The target was a DUF7868 domain-containing protein from Cytophagales.

Target sequence: MDLPQNAEQLGVSAEQLPVVGAGLRTSVRLTPAGRRYLAAAAGHAAPAQLYLTLENVHGTRDATVLNVYLVFSEAGEAGGERQLPAGSAALYGLRRASNPQGSNRAGLTLTFDITPLLAELRASPGLQNDGIRVSIIPDRPLPATSDIVIGRVSIFRML

Starting minibinder sequence: DDDDDAEFERRFEERVREKAEAAGLDVDAILRLVARMSDTERNNFNINFRSLRPHWRERLRRLAA

In silico complex, binder last:
């Protein structure tokens, strides 16, 4: 766990998530603290920075770019989706960080400032049951033999 | 694989130059700072520098001074 001091974890995903093909979908399940924070009315919470983290990313495919989105259900019959970008990571140095013989073999931990998305998160009806849905999409489809794995996806706020 | 690493490094440096120029920062100082960063730090710099978060800008000013 690599939370900075003065941070509060709001949610975590399943662990060891492979990124293959067109990408990865996962859900960041909220803690009770996360549910309370996201349910709070605007203006009642202290200003905070909100972050999404891809923890302990391992693999051997340097130069892969991962595009990260928060996924929201649209109201309506078709079950349409709206995706809002959280950011992109180019996985610089992934092989070096994944080397079991290296000085740092924890992989990459990639942190995205998603504070601008807080209003949408609070307005999303899906937060009550399913957590926050995250889509991680490579620039180019990855082969089924891709060895990129995300240790987990988490969301935290700075206090 | 070696060719991919070199291409990634060129694109990363180009991106850092563009962002530093757009922010009015000393490009050479920023590149020297980035050269000392860990791989995780470089990725987080690239992800978040565009937003110009106050914490990142203040850290860069101190380290580049």
């Amino acid at each position: 766990m690599d939370l900075p001091q003065n941070a509060e974890q709001l949610g975590v995903s399943a662990e060891q998530l492979p990124v293959v093909g067109a990408g990865l979908r996962t859900s960041v399940r909220l803690t009770p603290a996360g549910r309370r924070y996201l349910a709070a009315a605007a203006g009642h919470a202290a200003p905070a920075q909100l972050y999404l983290t891809l923890e302990n990313v391992h693999g051997t495919r340097d130069a892969t770019v991962l595009n990260v989105y928060l996924v929201f259900s649209e109201a309506g019959e078709a079950g349409g989706e709206r995706q809002l970008p959280a950011g992109s990571a180019a996985l610089y140095g992934l092989r070096r960080a994944s080397n079991p013989q290296g000085s740092n073999r924890a992989g990459l931990t990639l942190t995205f400032d998603i504070t601008p998305l807080l209003a949408e998160l609070r307005a999303s009806p899906g937060l009550q049951n399913d957590g926050i849905r995250v889509s991680i999409i490579p620039d180019r489809p990855l082969p089924a033999t891709s060895d990129i794995v995300i240790g987990r996806v988490s969301i935290f706020r700075m206090l | 694989d070696d060719d991919d690493d070199a291409e990634f490094e060129r694109r990363f440096e180009e991106r850092v130059r563009e962002k530093a120029e757009a922010a009015g920062l000393d490009v050479d100082a920023i590149l020297r700072l980035v050269a000392r960063m860990s791989d995780t730090e470089r990725n987080n710099f690239n992800i978040n520098f565009r937003s110009l978060r106050p914490h990142w800008r203040e850290r860069l000013r101190r380290l580049a001074a």

All structures and effects on binding described here were computed rather than measured.

## Step 1: F8I and S51R

With F8I and S51R, the minibinder was predicted to bind far better than the starting design. In helix 1, Phe8 had rested against target Ala63, Ala90 and Tyr92, whereas the smaller Ile8 met Asp62 and Tyr92. In helix 3, Ser51 had made no lasting contact, but Arg51 reached target Asp113 and Pro116, bringing a long, positive side chain to an acidic spot. Either mutation could have driven the gain, and both entered the baseline, the design on which further mutations were built.

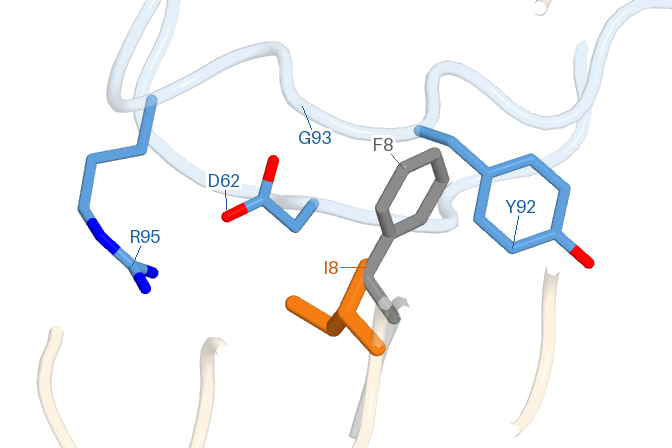
F8I near target Asp62, Tyr92, Gly93 and Arg95 (blue), with the old binder laid onto the new pose, the old side chain gray and the new one orange. These views use one predicted model apiece and draw its polar contacts as dashes; some don't hold up in repeat predictions, and the text doesn't count them.

## Step 2: L52Q

L52Q, in helix 3, was predicted to boost binding. Neither leucine nor the polar glutamine held a contact with the target, although binder Asn44 gained packing against target Thr111. The benefit was therefore probably indirect. Gln52 joined the baseline.

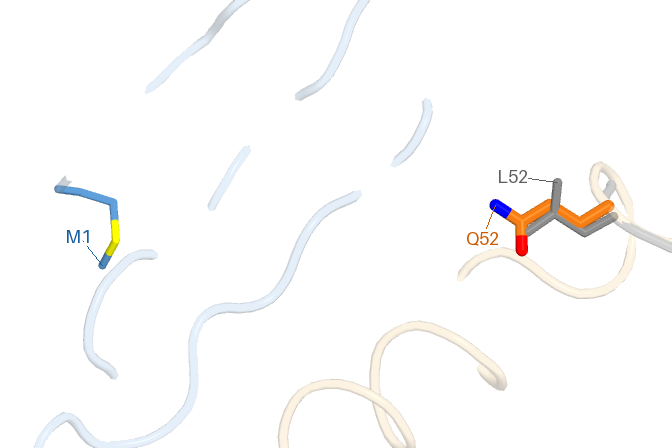
L52Q, shown with target Met1.

## Step 3: R36S and T40D

Together, R36S and T40D were predicted to destabilize the complex severely. Arg36, in helix 2, had no regular partner on the target, while Thr40, in helix 3, had hydrogen-bonded to the backbone of target Thr109. The variant could not be placed reliably, leaving no new contacts to explain the loss, and the baseline stood.

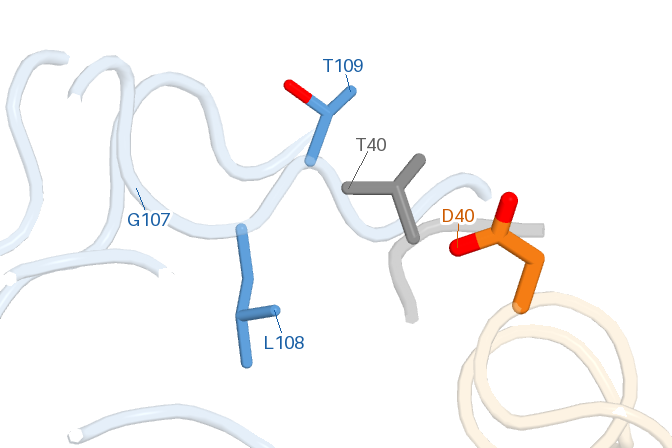
T40D beside target Gly107, Leu108 and Thr109.

## Step 4: I8A and N43A

The pair I8A and N43A was predicted to diminish binding greatly. Asn43, in helix 3, had hydrogen-bonded to the backbone of target Leu91 and Tyr92 while nestling against both and Leu110. Ala43, with no amide to offer, only grazed Leu110. Ala8 likewise lost target Tyr92 and just brushed Asp62, and binder Asn44 and Asn48 also gave up contacts. Both truncations plausibly contributed, and neither was kept.

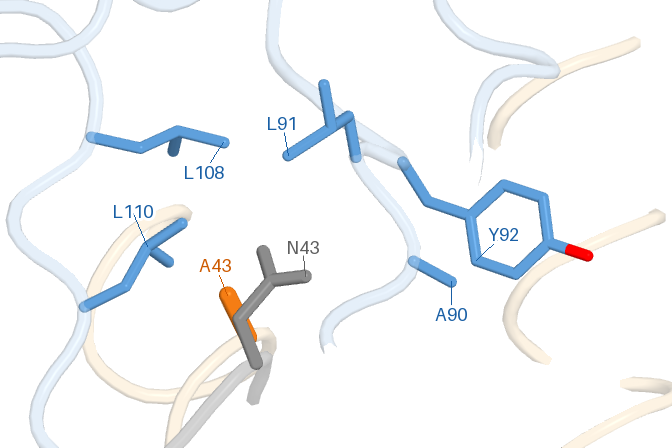
N43A among target Ala90, Leu91, Tyr92, Leu108 and Leu110.

## Step 5: E9D and R42L

A variant carrying E9D and R42L was predicted to bind far worse. In the baseline, Glu9 of helix 1 formed a salt bridge with target Arg96, while Arg42 of helix 3 sat near that same positive charge. Leucine might have eased the repulsion, but the shorter aspartate might have failed to span the bridge. With no trustworthy model of this complex, the cause stayed uncertain. Both mutations were dropped.

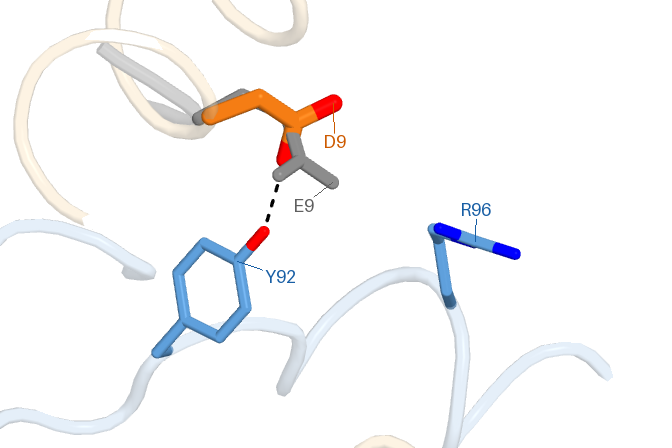
E9D with target Tyr92 and Arg96.

## Step 6: T40D

On its own, T40D was predicted to diminish binding. Asp40 kept the hydrogen bond to the backbone of target Thr109 and also pressed against that residue. However, binder Asn43 lost its hold on target Leu91, and binder Asn44 lost its bond to Thr109. A carboxylate here seemed to unsettle its neighbors, so Thr40 stayed.

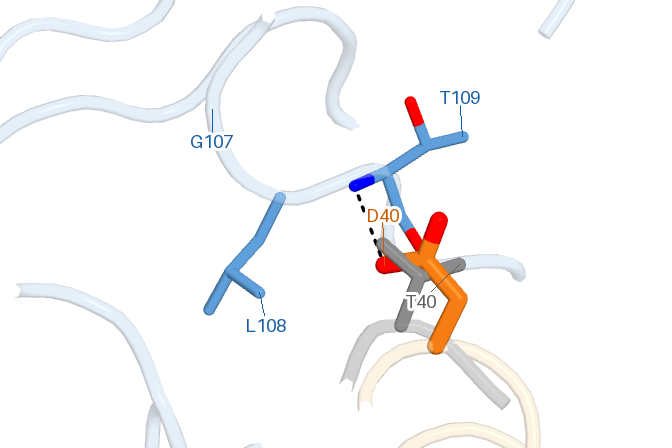
T40D next to target Gly107, Leu108 and Thr109.

## Step 7: T40D and R42I

Combining T40D with R42I was predicted to destabilize the complex greatly. The pair replaced the threonine bonded to target Thr109 and the arginine near target Arg96, and no dependable binding arrangement emerged. Because the loss exceeded that from T40D alone, Arg42 may have had a useful role despite the nearby like charge. The baseline was retained.

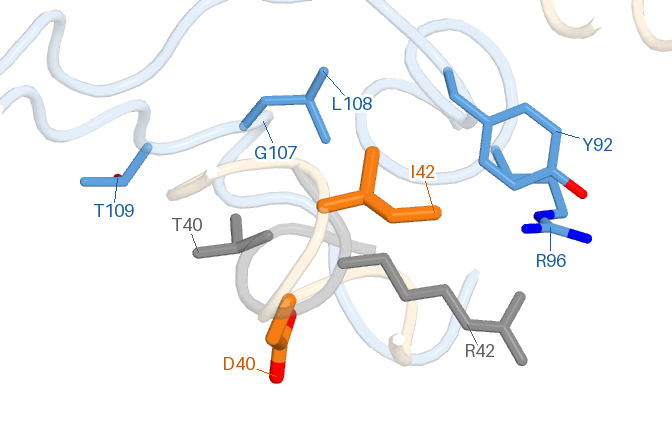
T40D and R42I with target Tyr92, Arg96, Gly107, Leu108 and Thr109.

## Step 8: F45L

The helix 3 mutation F45L was predicted to diminish binding sharply. Neither side chain engaged the target consistently. Even so, binder Asn48 lost its bonds to the backbone of target Thr111 and Asp113, and binder Asn44 lost its packing against Thr111. New contacts between binder Arg50 and target Ser88 did not compensate. Phe45 was kept; its larger side chain may have supported the helix from within the binder.

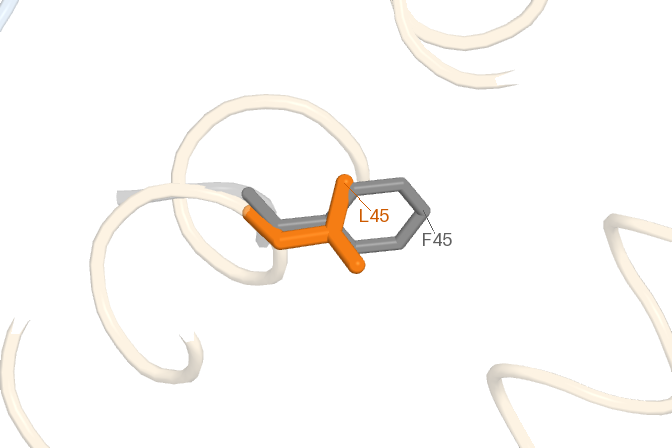
F45L, with no target residue close enough to draw.

## Step 9: E14A

E14A was predicted to leave binding about the same. This helix 1 position had no persistent target contact as glutamate or alanine, consistent with its charge mattering little. The baseline kept Glu14.

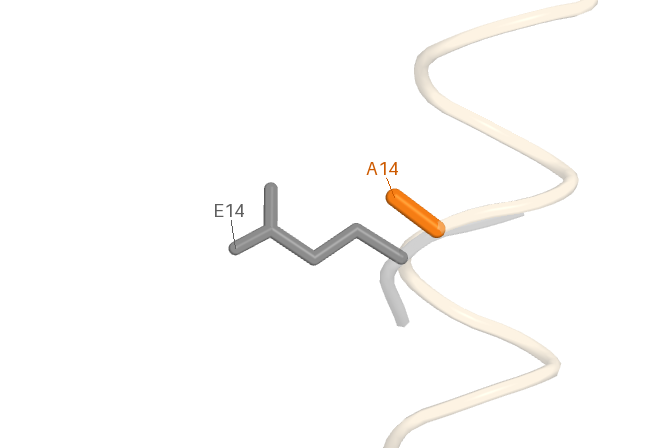
E14A, with no target residue within drawing range.

## Step 10: R51M

With R51M, the design was predicted to bind much worse. Arg51 had lain against target Asp113 and Pro116 and, in this baseline, formed a salt bridge with Asp113. Methionine, long but uncharged, kept none of these contacts. The binder shifted, bringing its Ile8 against target Ala63 and breaking the bridge from its Glu9 to target Arg96. This single mutation pointed to Arg51 as an anchor, and the baseline kept the arginine.

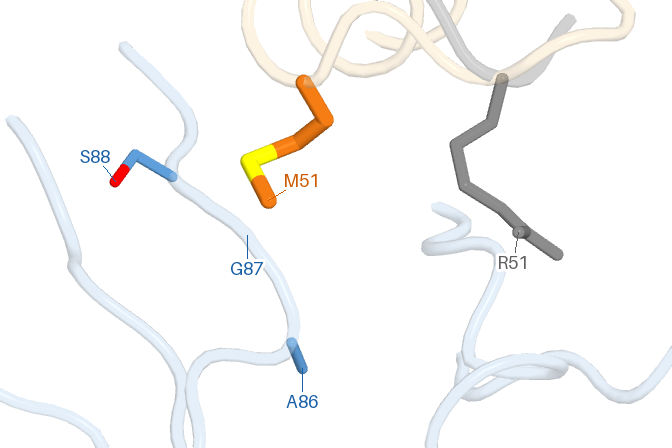
R51M near target Ala86, Gly87 and Ser88, with the old binder laid onto the new pose.

## Step 11: N43L

N43L was predicted to destabilize the complex severely. Leucine resembles asparagine in size, but its side chain cannot supply the hydrogen bonds that Asn43 made to the backbone of target Leu91 and Tyr92. That was the likely problem, although the variant's position was too uncertain to inspect. Asn43 remained.

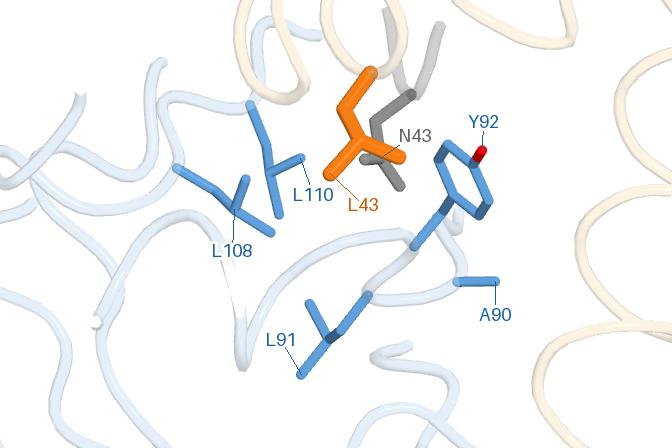
N43L amid target Ala90, Leu91, Tyr92, Leu108 and Leu110.

## Step 12: I8F and R51V

The reversion I8F, paired with R51V, was predicted to diminish binding greatly. Phe8 met target Ala90 and Tyr92 in place of Asp62 and Tyr92, while the short, neutral Val51 lost target Asp113 and Pro116. Binder Asn43 also let go of target Leu91, and separating binder Arg42 from target Arg96 brought no rescue. The result fitted a need for Arg51 without isolating it, and both mutations were discarded.

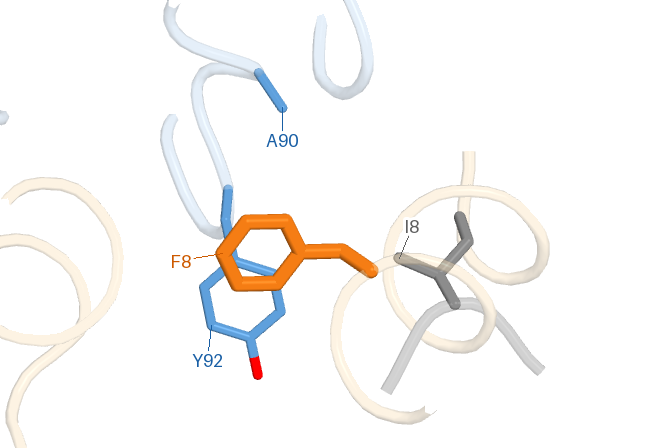
I8F by target Ala90 and Tyr92, with the old binder laid onto the new pose.

## Step 13: D39E and R51Q

The variant with D39E and R51Q was predicted to bind far worse. In helix 3, Glu39 preserved the salt bridge to target Arg96 and the contact with Gly93, but leaned on Ala97 instead of Arg96. Gln51 lost the bridge to target Asp113 and the contact with Pro116, yet bonded to the backbone of Ala86 and Asp113 and touched Phe112. Binder Arg53 took over the bridge to Asp113.

Meanwhile, binder Asn48 lost its backbone partners and binder Asn44 its packing against target Thr111. The new contacts apparently could not replace the old ones, and the baseline stood.

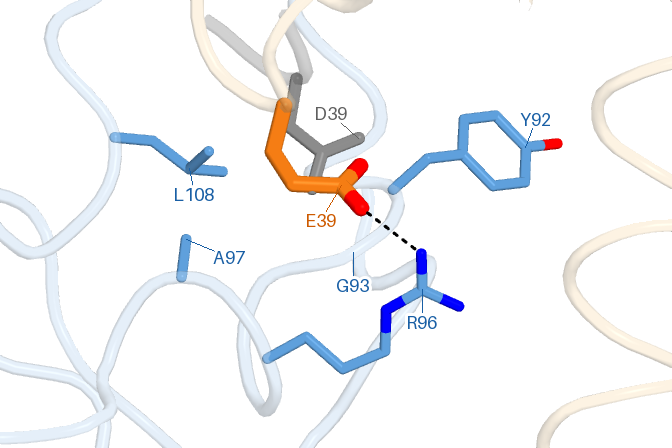
D39E with target Tyr92, Gly93, Arg96, Ala97 and Leu108.

## Step 14: D3E and N46L

Together, D3E and N46L were predicted to stabilize the complex. Position 3, in helix 1, made no sustained target contact before or after. In helix 3, Asn46 had also lacked one, but Leu46 settled against target Tyr92, whose aromatic ring suits a hydrophobic partner. That contact offered a plausible explanation, though N46L was never tried alone. Binder Asn44 lost its packing against target Thr111, suggesting that this packing was dispensable. Both mutations entered the baseline.

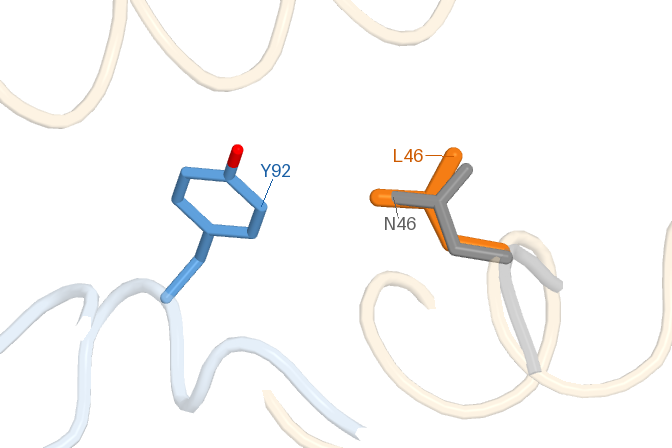
N46L beside target Tyr92.

## Step 15: N43F

N43F was predicted to diminish binding drastically. No reliable bound structure emerged, but a bulky ring probably fitted poorly where Asn43 had bonded to the backbone of target Leu91 and Tyr92. Small, medium and large nonpolar replacements had now all appeared in much poorer variants, implicating the missing amide more than size. Asn43 was kept.

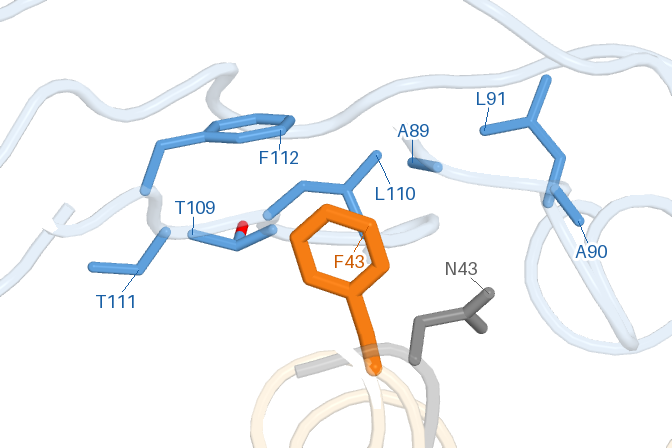
N43F laid onto the earlier design's pose, with target Ala89 to Leu91 and Thr109 to Phe112.

## Step 16: D5Y

With D5Y, the design was predicted to bind about as well as the baseline. Asp5, in helix 1, had formed a salt bridge with target Arg95. Tyr5 instead lay against target Arg95 and Arg96, while binder Asp39 lost its packing against Arg96. Aromatic rings can pair well with arginine, and the trade seemed roughly even. The mutation was not carried forward.

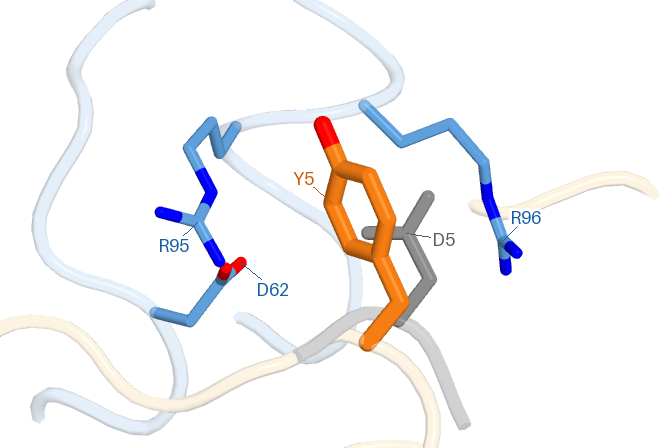
D5Y near target Asp62, Arg95 and Arg96.

## The final design

The best design came from step 14. It carried D3E, F8I, N46L, S51R and L52Q, and was predicted to bind far better than the start, with a confidently modelled interface.

Final sequence: DDEDDAEIERRFEERVREKAEAAGLDVDAILRLVARMSDTERNNFLINFRRQRPHWRERLRRLAA

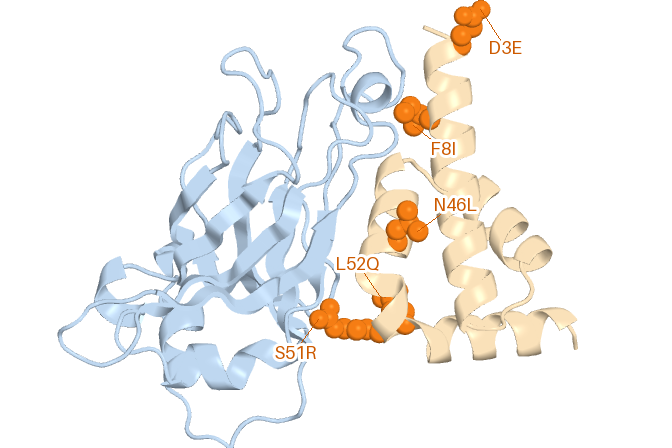
The final complex, with the target pale blue, the binder pale orange and the side chains that differ from the start as orange spheres.

## What this target wants from a binder

The predictions favored a helix 3 that offered small, neutral polar side chains to the target's backbone. Binder Thr40 bonded to target Thr109, Asn43 to Leu91 and Tyr92, Asn44 to Thr109 and Thr111, and Asn48 to Thr111 and Asp113. Hydrophobic side chains flanked this row: binder Ile8, Phe12 and Leu46 gathered around target Tyr92, and binder Ile47, never varied, covered target Ala89, Leu110 and Phe112.

The favored design also matched the target's charges, with arginine at binder position 51 beside target Asp113 and Pro116. Binder Asp1 and Asp5 faced target Arg95, and binder Glu9 and Asp39 faced target Arg96, although tyrosine served about equally at position 5. Away from direct contact, the predictions preferred Phe45 and Gln52 to leucine in the binder.

They argued against nonpolar residues at binder position 43, aspartate at 40 and uncharged residues at 51. More tentatively, since it was only tried in paired mutations, they disfavored a hydrophobic replacement for binder Arg42. Every variant seen to lose the asparagines' hydrogen bonds to the target backbone was predicted to bind worse, even when it gained contacts elsewhere.